Designing a minibinder against a bacterial DUF1841 family protein

The starting design is a small helical binder, modelled lying across a largely hydrophobic patch on a bacterial DUF1841 family protein. Every structure and binding effect described here is computed, not measured.

Target sequence: MSDSKKRNPQKPYKGVSSALVEGEHSPALQAVLLEAVDNQIAHLNPPEVKATFDRLRSEGFSEEDARRLIGAILVSEVFDILKNDEPYNEARYVAALNRLPKMPWD

Starting design: NKKEEEEEEIERLIERFFKIGEKGKSRLFKYLAKLFNKDEIKRLLKALMEDEDGDEFKKIMKKIIEEEEKQ

Predicted complex (target, then binder):
Amino acid sequence: MSDSKKRNPQKPYKGVSSALVEGEHSPALQAVLLEAVDNQIAHLNPPEVKATFDRLRSEGFSEEDARRLIGAILVSEVFDILKNDEPYNEARYVAALNRLPKMPWD
Amino acid sequence: NKKEEEEEEIERLIERFFKIGEKGKSRLFKYLAKLFNKDEIKRLLKALMEDEDGDEFKKIMKKIIEEEEKQ
């Protein structure tokens, strides 16, 4: 079977999300995103965030790595709201969480 | 200095944004509030505007604030 060579070149536009996962930038941005992830988990809002955290932990990701992966999805949603004038879309957020550790730009 | 002036500009933009949000007139505030509390929104917007791509986010924020202030 041939593998797929197609890549969506528009995925690199999410550089802030990728840099956040890699831990390269802005400690202030990382801190607020991780705090928001923790609050979403604690309040089950949406409940899929805690479910995803628990699943990633069971798959062998550390607590910190699981939080960073979820935080990268969160900042991707922020980017859509700010740059694309789109409302928060919970279904899209949940769909992206379910695909973790695979990122939307992969 | 230049860094202090940039920080003051960002703080003023955030203050204007929160005034609109407190009046219930900001769609952006309502969207962000689904994901973040008020302290987190302030910190998020500050961090984005101060980032390497921050000039773009500052332009977006100015446009939104100006549009919403006219409502």

Binder helix 2 lays L28, Y31, L32, K34 and L35 along the target's L74, I81, L82 and E86–Y88 loop, while binder R27 forms a salt bridge with target D85. Just beyond that helix, binder F36 rests against target L33, A36, L74 and V78. Helix 3 uses E40, R43, L44, A47 and L48 to cover the target surface around L29 and V32, and helix 4 brings F57 against target F79, L82 and K83.

Each step introduces mutations into the parent, meaning the best design so far, and is judged against it. All mutations are in the binder.

Q: How does predicted affinity change with L45G?

A: It falls. Binder L45, in helix 3, only grazes target L82, and glycine makes no lasting contact. Binder E40 also loses its packing against target V32. Since so little direct contact is given up, the cost may come from glycine's flexibility loosening a helix that carries much of the interface. The mutation is dropped.

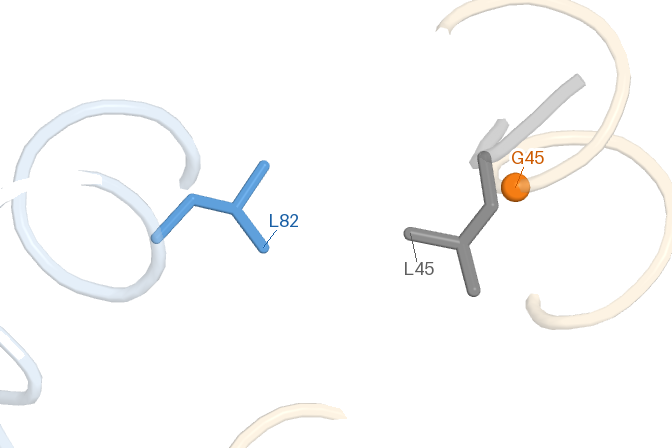
L45G beside target L82, with the old side chain in gray, the new one in orange and target residues in blue. Throughout, dashed lines are the polar contacts of just the one model drawn; only those that persist from model to model count as bonds in the text.

Q: After F57G, is the binder predicted to attach better than before?

A: No, it is expected to attach less well. Glycine leaves nothing in helix 4 to replace the ring's packing against target F79, L82 and K83, and the neighboring salt bridge from binder E56 to target K83 disappears. Binder Y31 also shifts from target E86 to Y88. Lost hydrophobic cover is a likely cause, perhaps together with a looser helix. F57 stays.

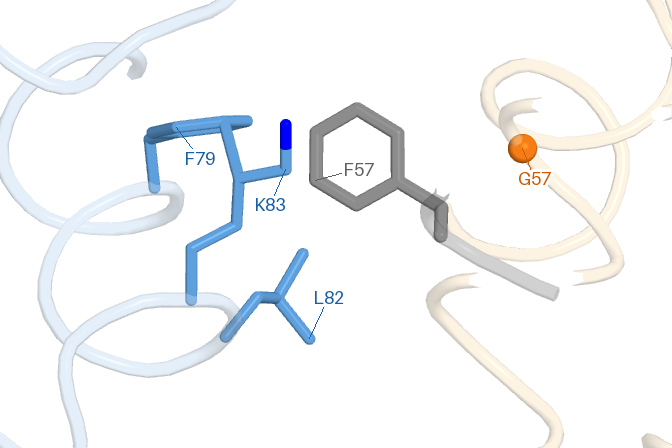
F57G with target F79, L82 and K83.

Q: What is the predicted binding consequence of E40L+R43F?

A: Greatly reduced binding, with no reliable placement of the binder on the target. In the parent, both helix 3 residues lean on target V32. Binder E40 also forms a hydrogen bond with target N39, and binder R43 pairs with target E35. Hydrophobic replacements can make neither polar interaction, which suggests that this edge needs some polar character, although the two effects cannot be separated. Neither mutation is kept.

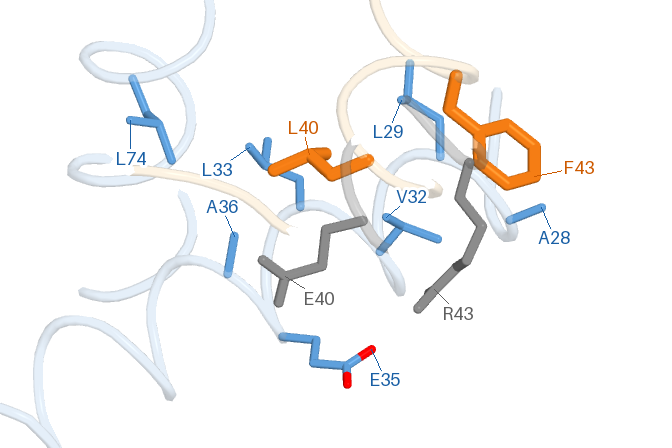
E40L+R43F with nearby target residues, including V32, E35 and A36.

Q: How does F36V+L44I rank against the parent in predicted binding?

A: About level. The smaller valine at loop position 36 keeps only target L74, while isoleucine in helix 3 holds target V32 and trades V78 for L33. Binder L28, L32 and L35 pick up target D85, V78 and E77, respectively, as binder E40 and A47 lose target V32 and A28. Both side chains remain hydrophobic, and the repacking appears to offset what is lost. The parent is unchanged.

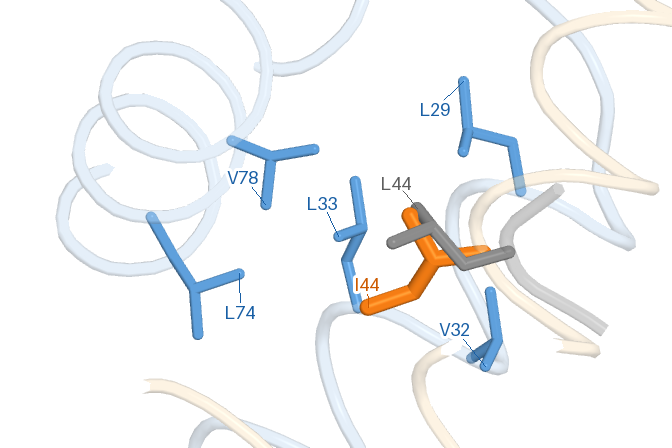
L44I among target L29, V32, L33, L74 and V78.

Q: Does E40Q+L44D compromise predicted binding?

A: Yes, severely, and the model no longer settles on a trustworthy pose. In the parent, binder L44 packs against target V32 and V78. Aspartate would put a charge against these greasy side chains, where shedding its water is costly. That makes L44D the stronger suspect, since E40Q is a mild change at a polar edge, but this step alone cannot assign blame. The pair is discarded.

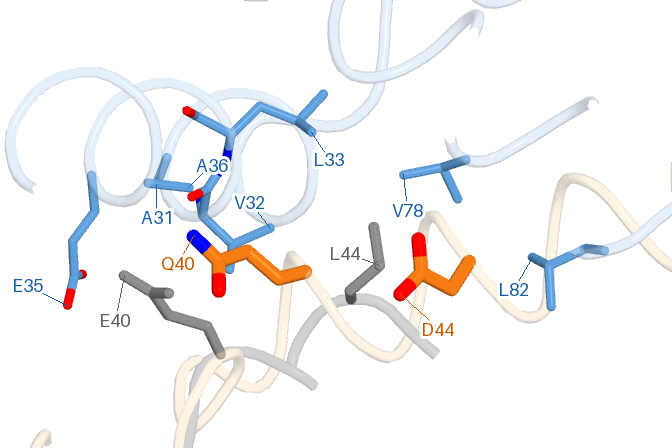
E40Q+L44D laid onto the parent's pose, with target residues including V32, E35, A36 and V78.

Q: Does E40Q+D53H make this a weaker binder in the prediction?

A: No, a stronger one. Binder E40 sits close to the like charge of target E35. Glutamine removes that repulsion and still packs on target V32, though the contacts with target A36 and N39 go, as does the bridge from binder E56 to target K83. Binder position 53, in a loop, has no persistent target contact before or after. Charge relief is a plausible explanation, but D53H may contribute. Both mutations enter the parent, and the result points further toward L44D as the trouble in the previous step.

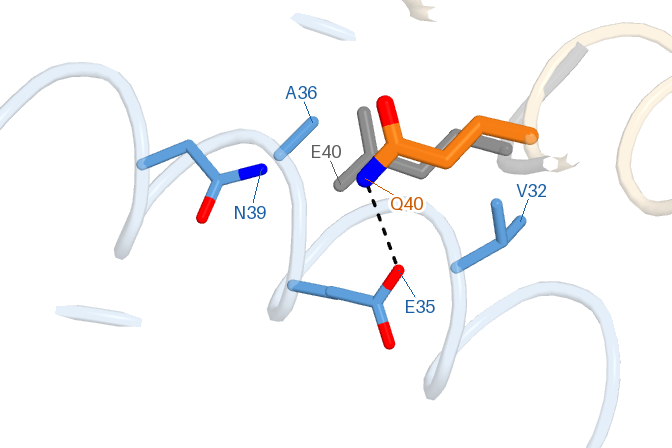
E40Q with target V32, E35, A36 and N39.

Q: What happens to predicted affinity with L35H+A47F?

A: It falls sharply, and no dependable pose emerges. In the parent, binder L35 in helix 2 packs on target L74 and Y88, and binder A47 in helix 3 fits against target A28 and L29. Histidine brings polarity to a hydrophobic contact, while phenylalanine may be too large for a space suited to a methyl group. Either could be responsible, and neither is kept.

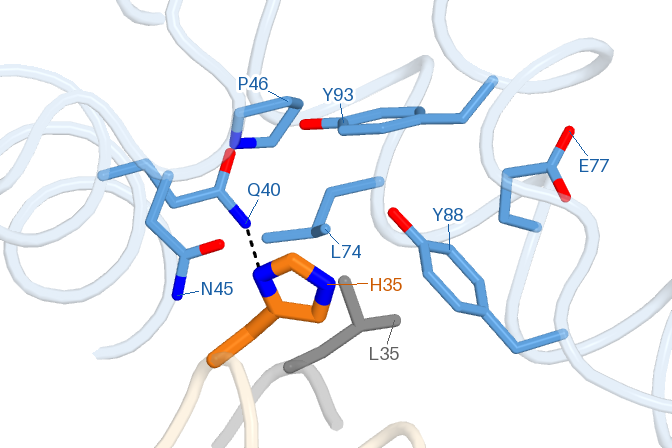
L35H with surrounding target residues, including L74, E77, Y88 and Y93.

Q: With L44D+F57Y, is the binder expected to attach better?

A: No, far less well, and its position on the target becomes uncertain. Aspartate again replaces the binder leucine that covers target V32 and V78, while tyrosine adds a hydroxyl to the ring resting on target L82. Both variants containing L44D fare badly, which supports the inference that this site rejects a buried charge. Little can be concluded about F57Y itself. The parent stays.

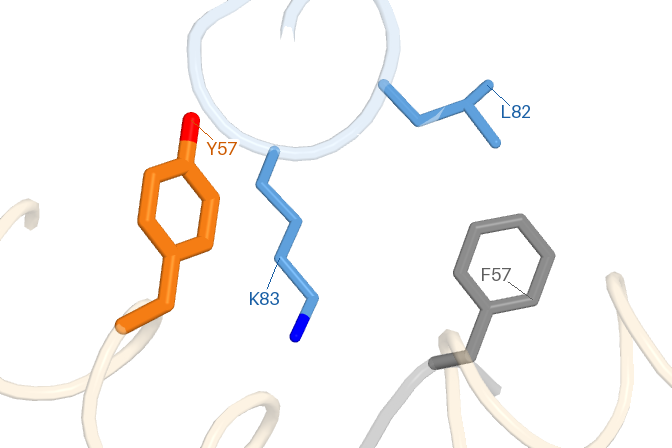
F57Y laid onto the parent's pose, beside target L82 and K83.

Q: What does G21A mean for modelled binding?

A: Binding is predicted to be enhanced. Binder position 21, in helix 1, has no stable contact with the target as either residue. Elsewhere, binder L32 gains packing on target I81, and binder E67 comes near the like charge of target D85. Alanine favors a helix more than glycine does, so it may steady the fold behind the interface. G21A is carried forward.

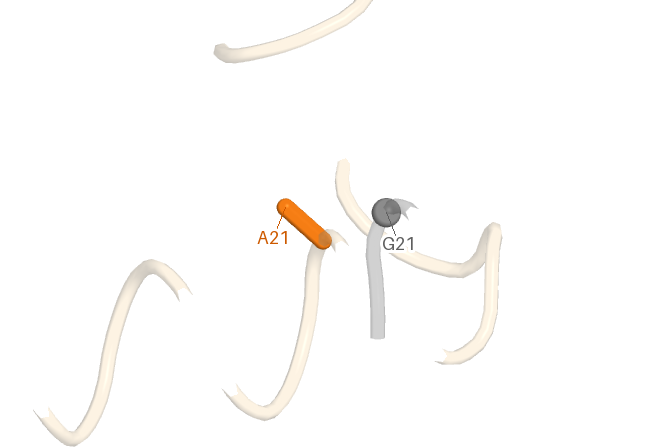
G21A, with no target residue close enough to be drawn.

Q: Where does Y31W+D51G stand relative to the parent in predicted binding?

A: Above it. Tryptophan in helix 2 keeps the tyrosine's packing on target I81, E86 and P87 and extends it to D85, so the broader ring seems to suit this loop. Binder D51, itself in a loop, only brushes target L20, H25 and S26, and glycine gives up those touches. The added coverage is an appealing explanation, but a freer loop or the removal of a charge could also help. Both mutations join the parent.

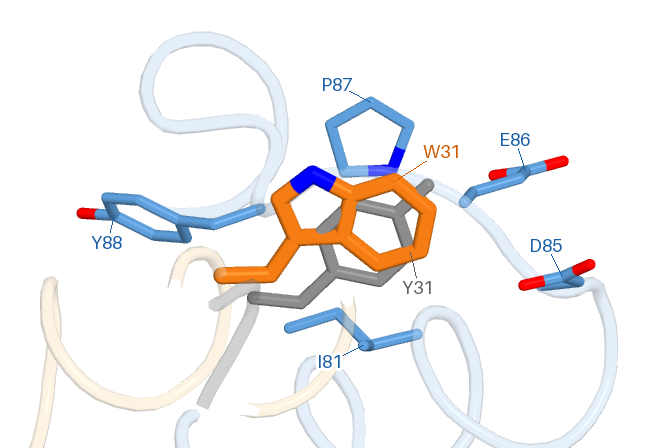
Y31W with target I81, D85, E86, P87 and Y88.

Q: Is binding predicted to be compromised by R27F+I60V?

A: Yes, heavily. Phenylalanine in helix 2 loses the arginine's salt bridge with target D85 and finds no steady contact instead. Valine in helix 4 still packs on target L82. Binder L32 and L44 lose target I81 and V32, respectively, though binder F36 gains V32 and binder E67 moves away from target D85. The missing bridge is the likelier cause, but I60V is not tested alone. Neither is kept.

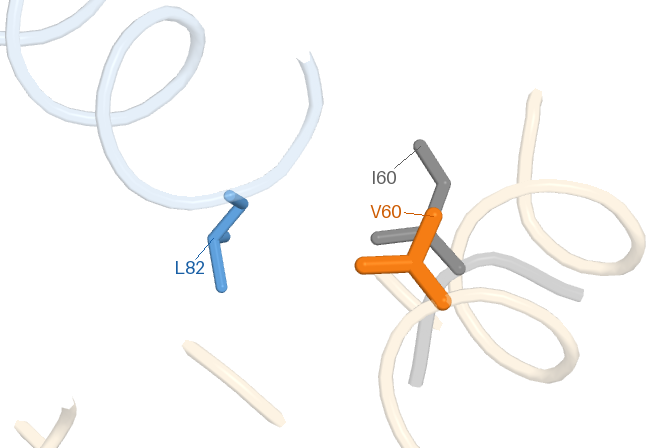
I60V beside target L82.

Q: Does R27N make the binder weaker in the model?

A: Yes, predicted binding is much weaker. Asparagine forms hydrogen bonds with target D85, including its backbone, and packs on target E86 and P87. However, the pose shifts: binder W31 leaves target D85, E86 and P87 for E77, and binder L28 gains target V78 and I81. These new contacts apparently cannot replace a long, positive side chain that reaches D85 while leaving the tryptophan on the loop. R27 stays.

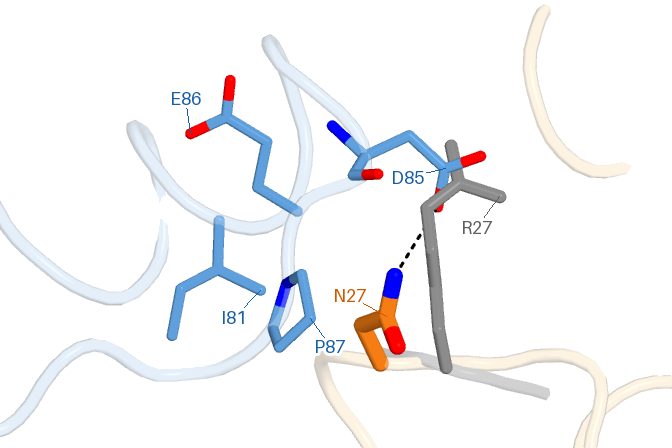
R27N with target I81, D85, E86 and P87, the old binder laid onto the new pose.

Q: How does predicted affinity respond to E6K?

A: It holds roughly steady. Binder position 6, in helix 1, makes no lasting target contact with either charge, so the reversal is probably too remote to matter. It is not adopted.

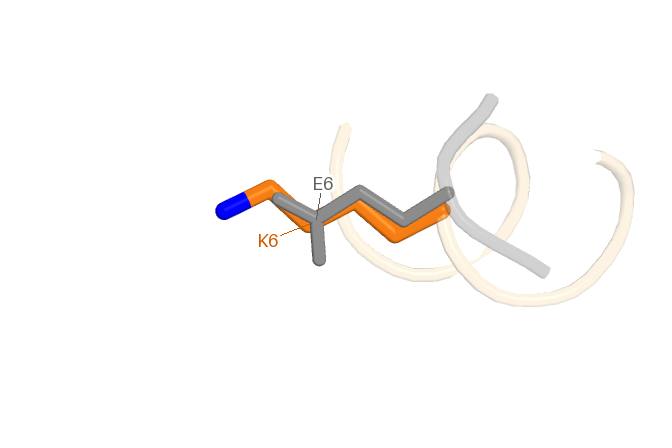
E6K, with no target residue near enough to be shown.

Q: After N37T+K62R, is the binder predicted to attach better?

A: No, about as before. At binder loop position 37, threonine skims target N39 just as asparagine does. Binder position 62, in helix 4, stays positive and makes no sustained target contact. With the interface essentially untouched, the parent remains.

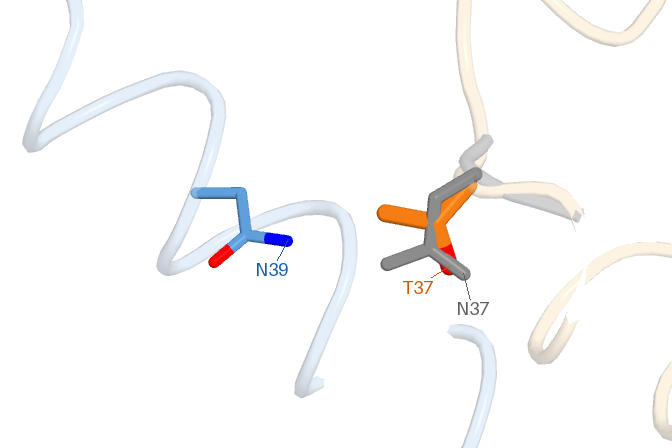
N37T beside target N39.

Q: What is the expected effect of A33S+N37T on binding?

A: Predicted binding is essentially unaltered. Binder position 33 lies in helix 2 but engages the target as neither alanine nor serine, and binder T37 again only grazes target N39. These small polar residues seem tolerated without adding anything, and are not carried forward.

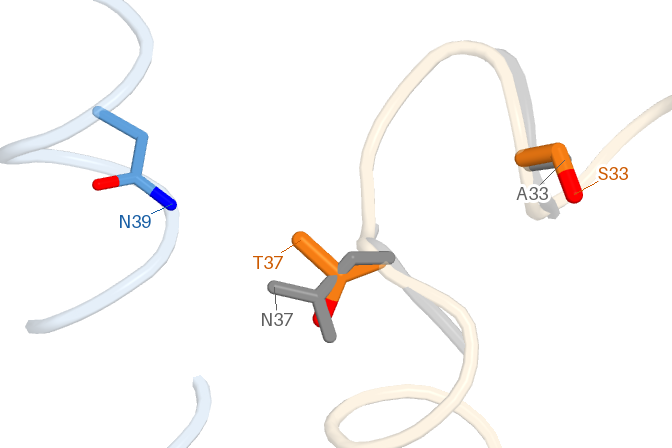
A33S+N37T with target N39.

Q: How does K58I+M61I rank against the parent in predicted binding?

A: About level. Both binder positions lie in helix 4, where 58 has no steady target contact and 61 only brushes target L82, before and after. Isoleucine presumably offers little where it scarcely reaches the target. The parent stays.

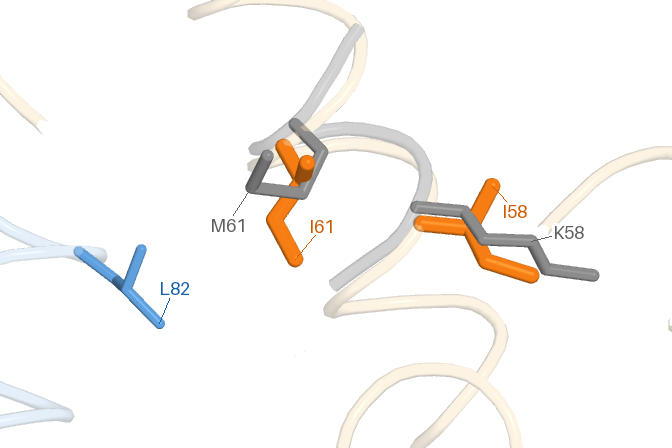
K58I+M61I with target L82.

The best design overall carries G21A+Y31W+E40Q+D51G+D53H. Its predicted binding is far better than that of the starting design, and its interface is modelled with confidence.

Final design: NKKEEEEEEIERLIERFFKIAEKGKSRLFKWLAKLFNKDQIKRLLKALMEGEHGDEFKKIMKKIIEEEEKQ

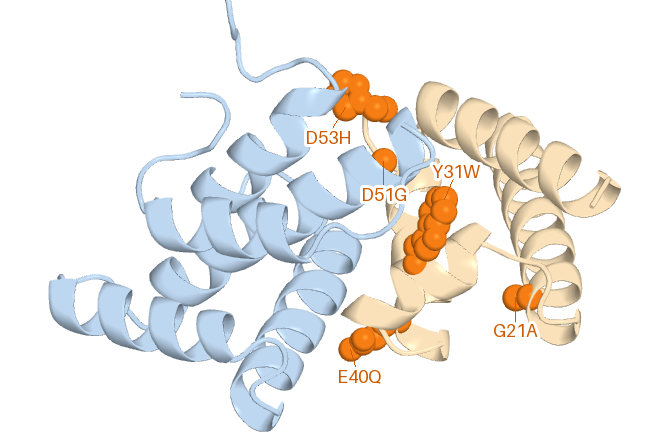
The final complex, with the target in pale blue, the binder in pale orange and side chains that differ from the start as orange spheres.

For this target, the predictions favor a hydrophobic center with suitable polar partners at its edges. Binder L28, L32, L35, F36, L44, L48, F57 and I60 cover the patch formed by target L29, V32, L33, L74, V78, F79, I81 and L82, with small A47 fitting against target A28 and L29. Some exchange among hydrophobic residues is tolerated, as F36V+L44I shows.

At the target's D85–P87 loop, the predictions favor arginine at binder position 27 and a broad aromatic ring at 31. Near target E35, they favor neutral glutamine at binder position 40 beside a positive R43. The support for W31 and Q40 comes from paired mutations, whereas the benefit of alanine at binder position 21 is seen on its own.

The changes to avoid, on these predictions, are aspartate at binder position 44, glycine at helical positions 45 and 57, and loss of the arginine at 27. Making 40 and 43 both hydrophobic is also disfavored, as is combining histidine at 35 with a bulky ring at 47.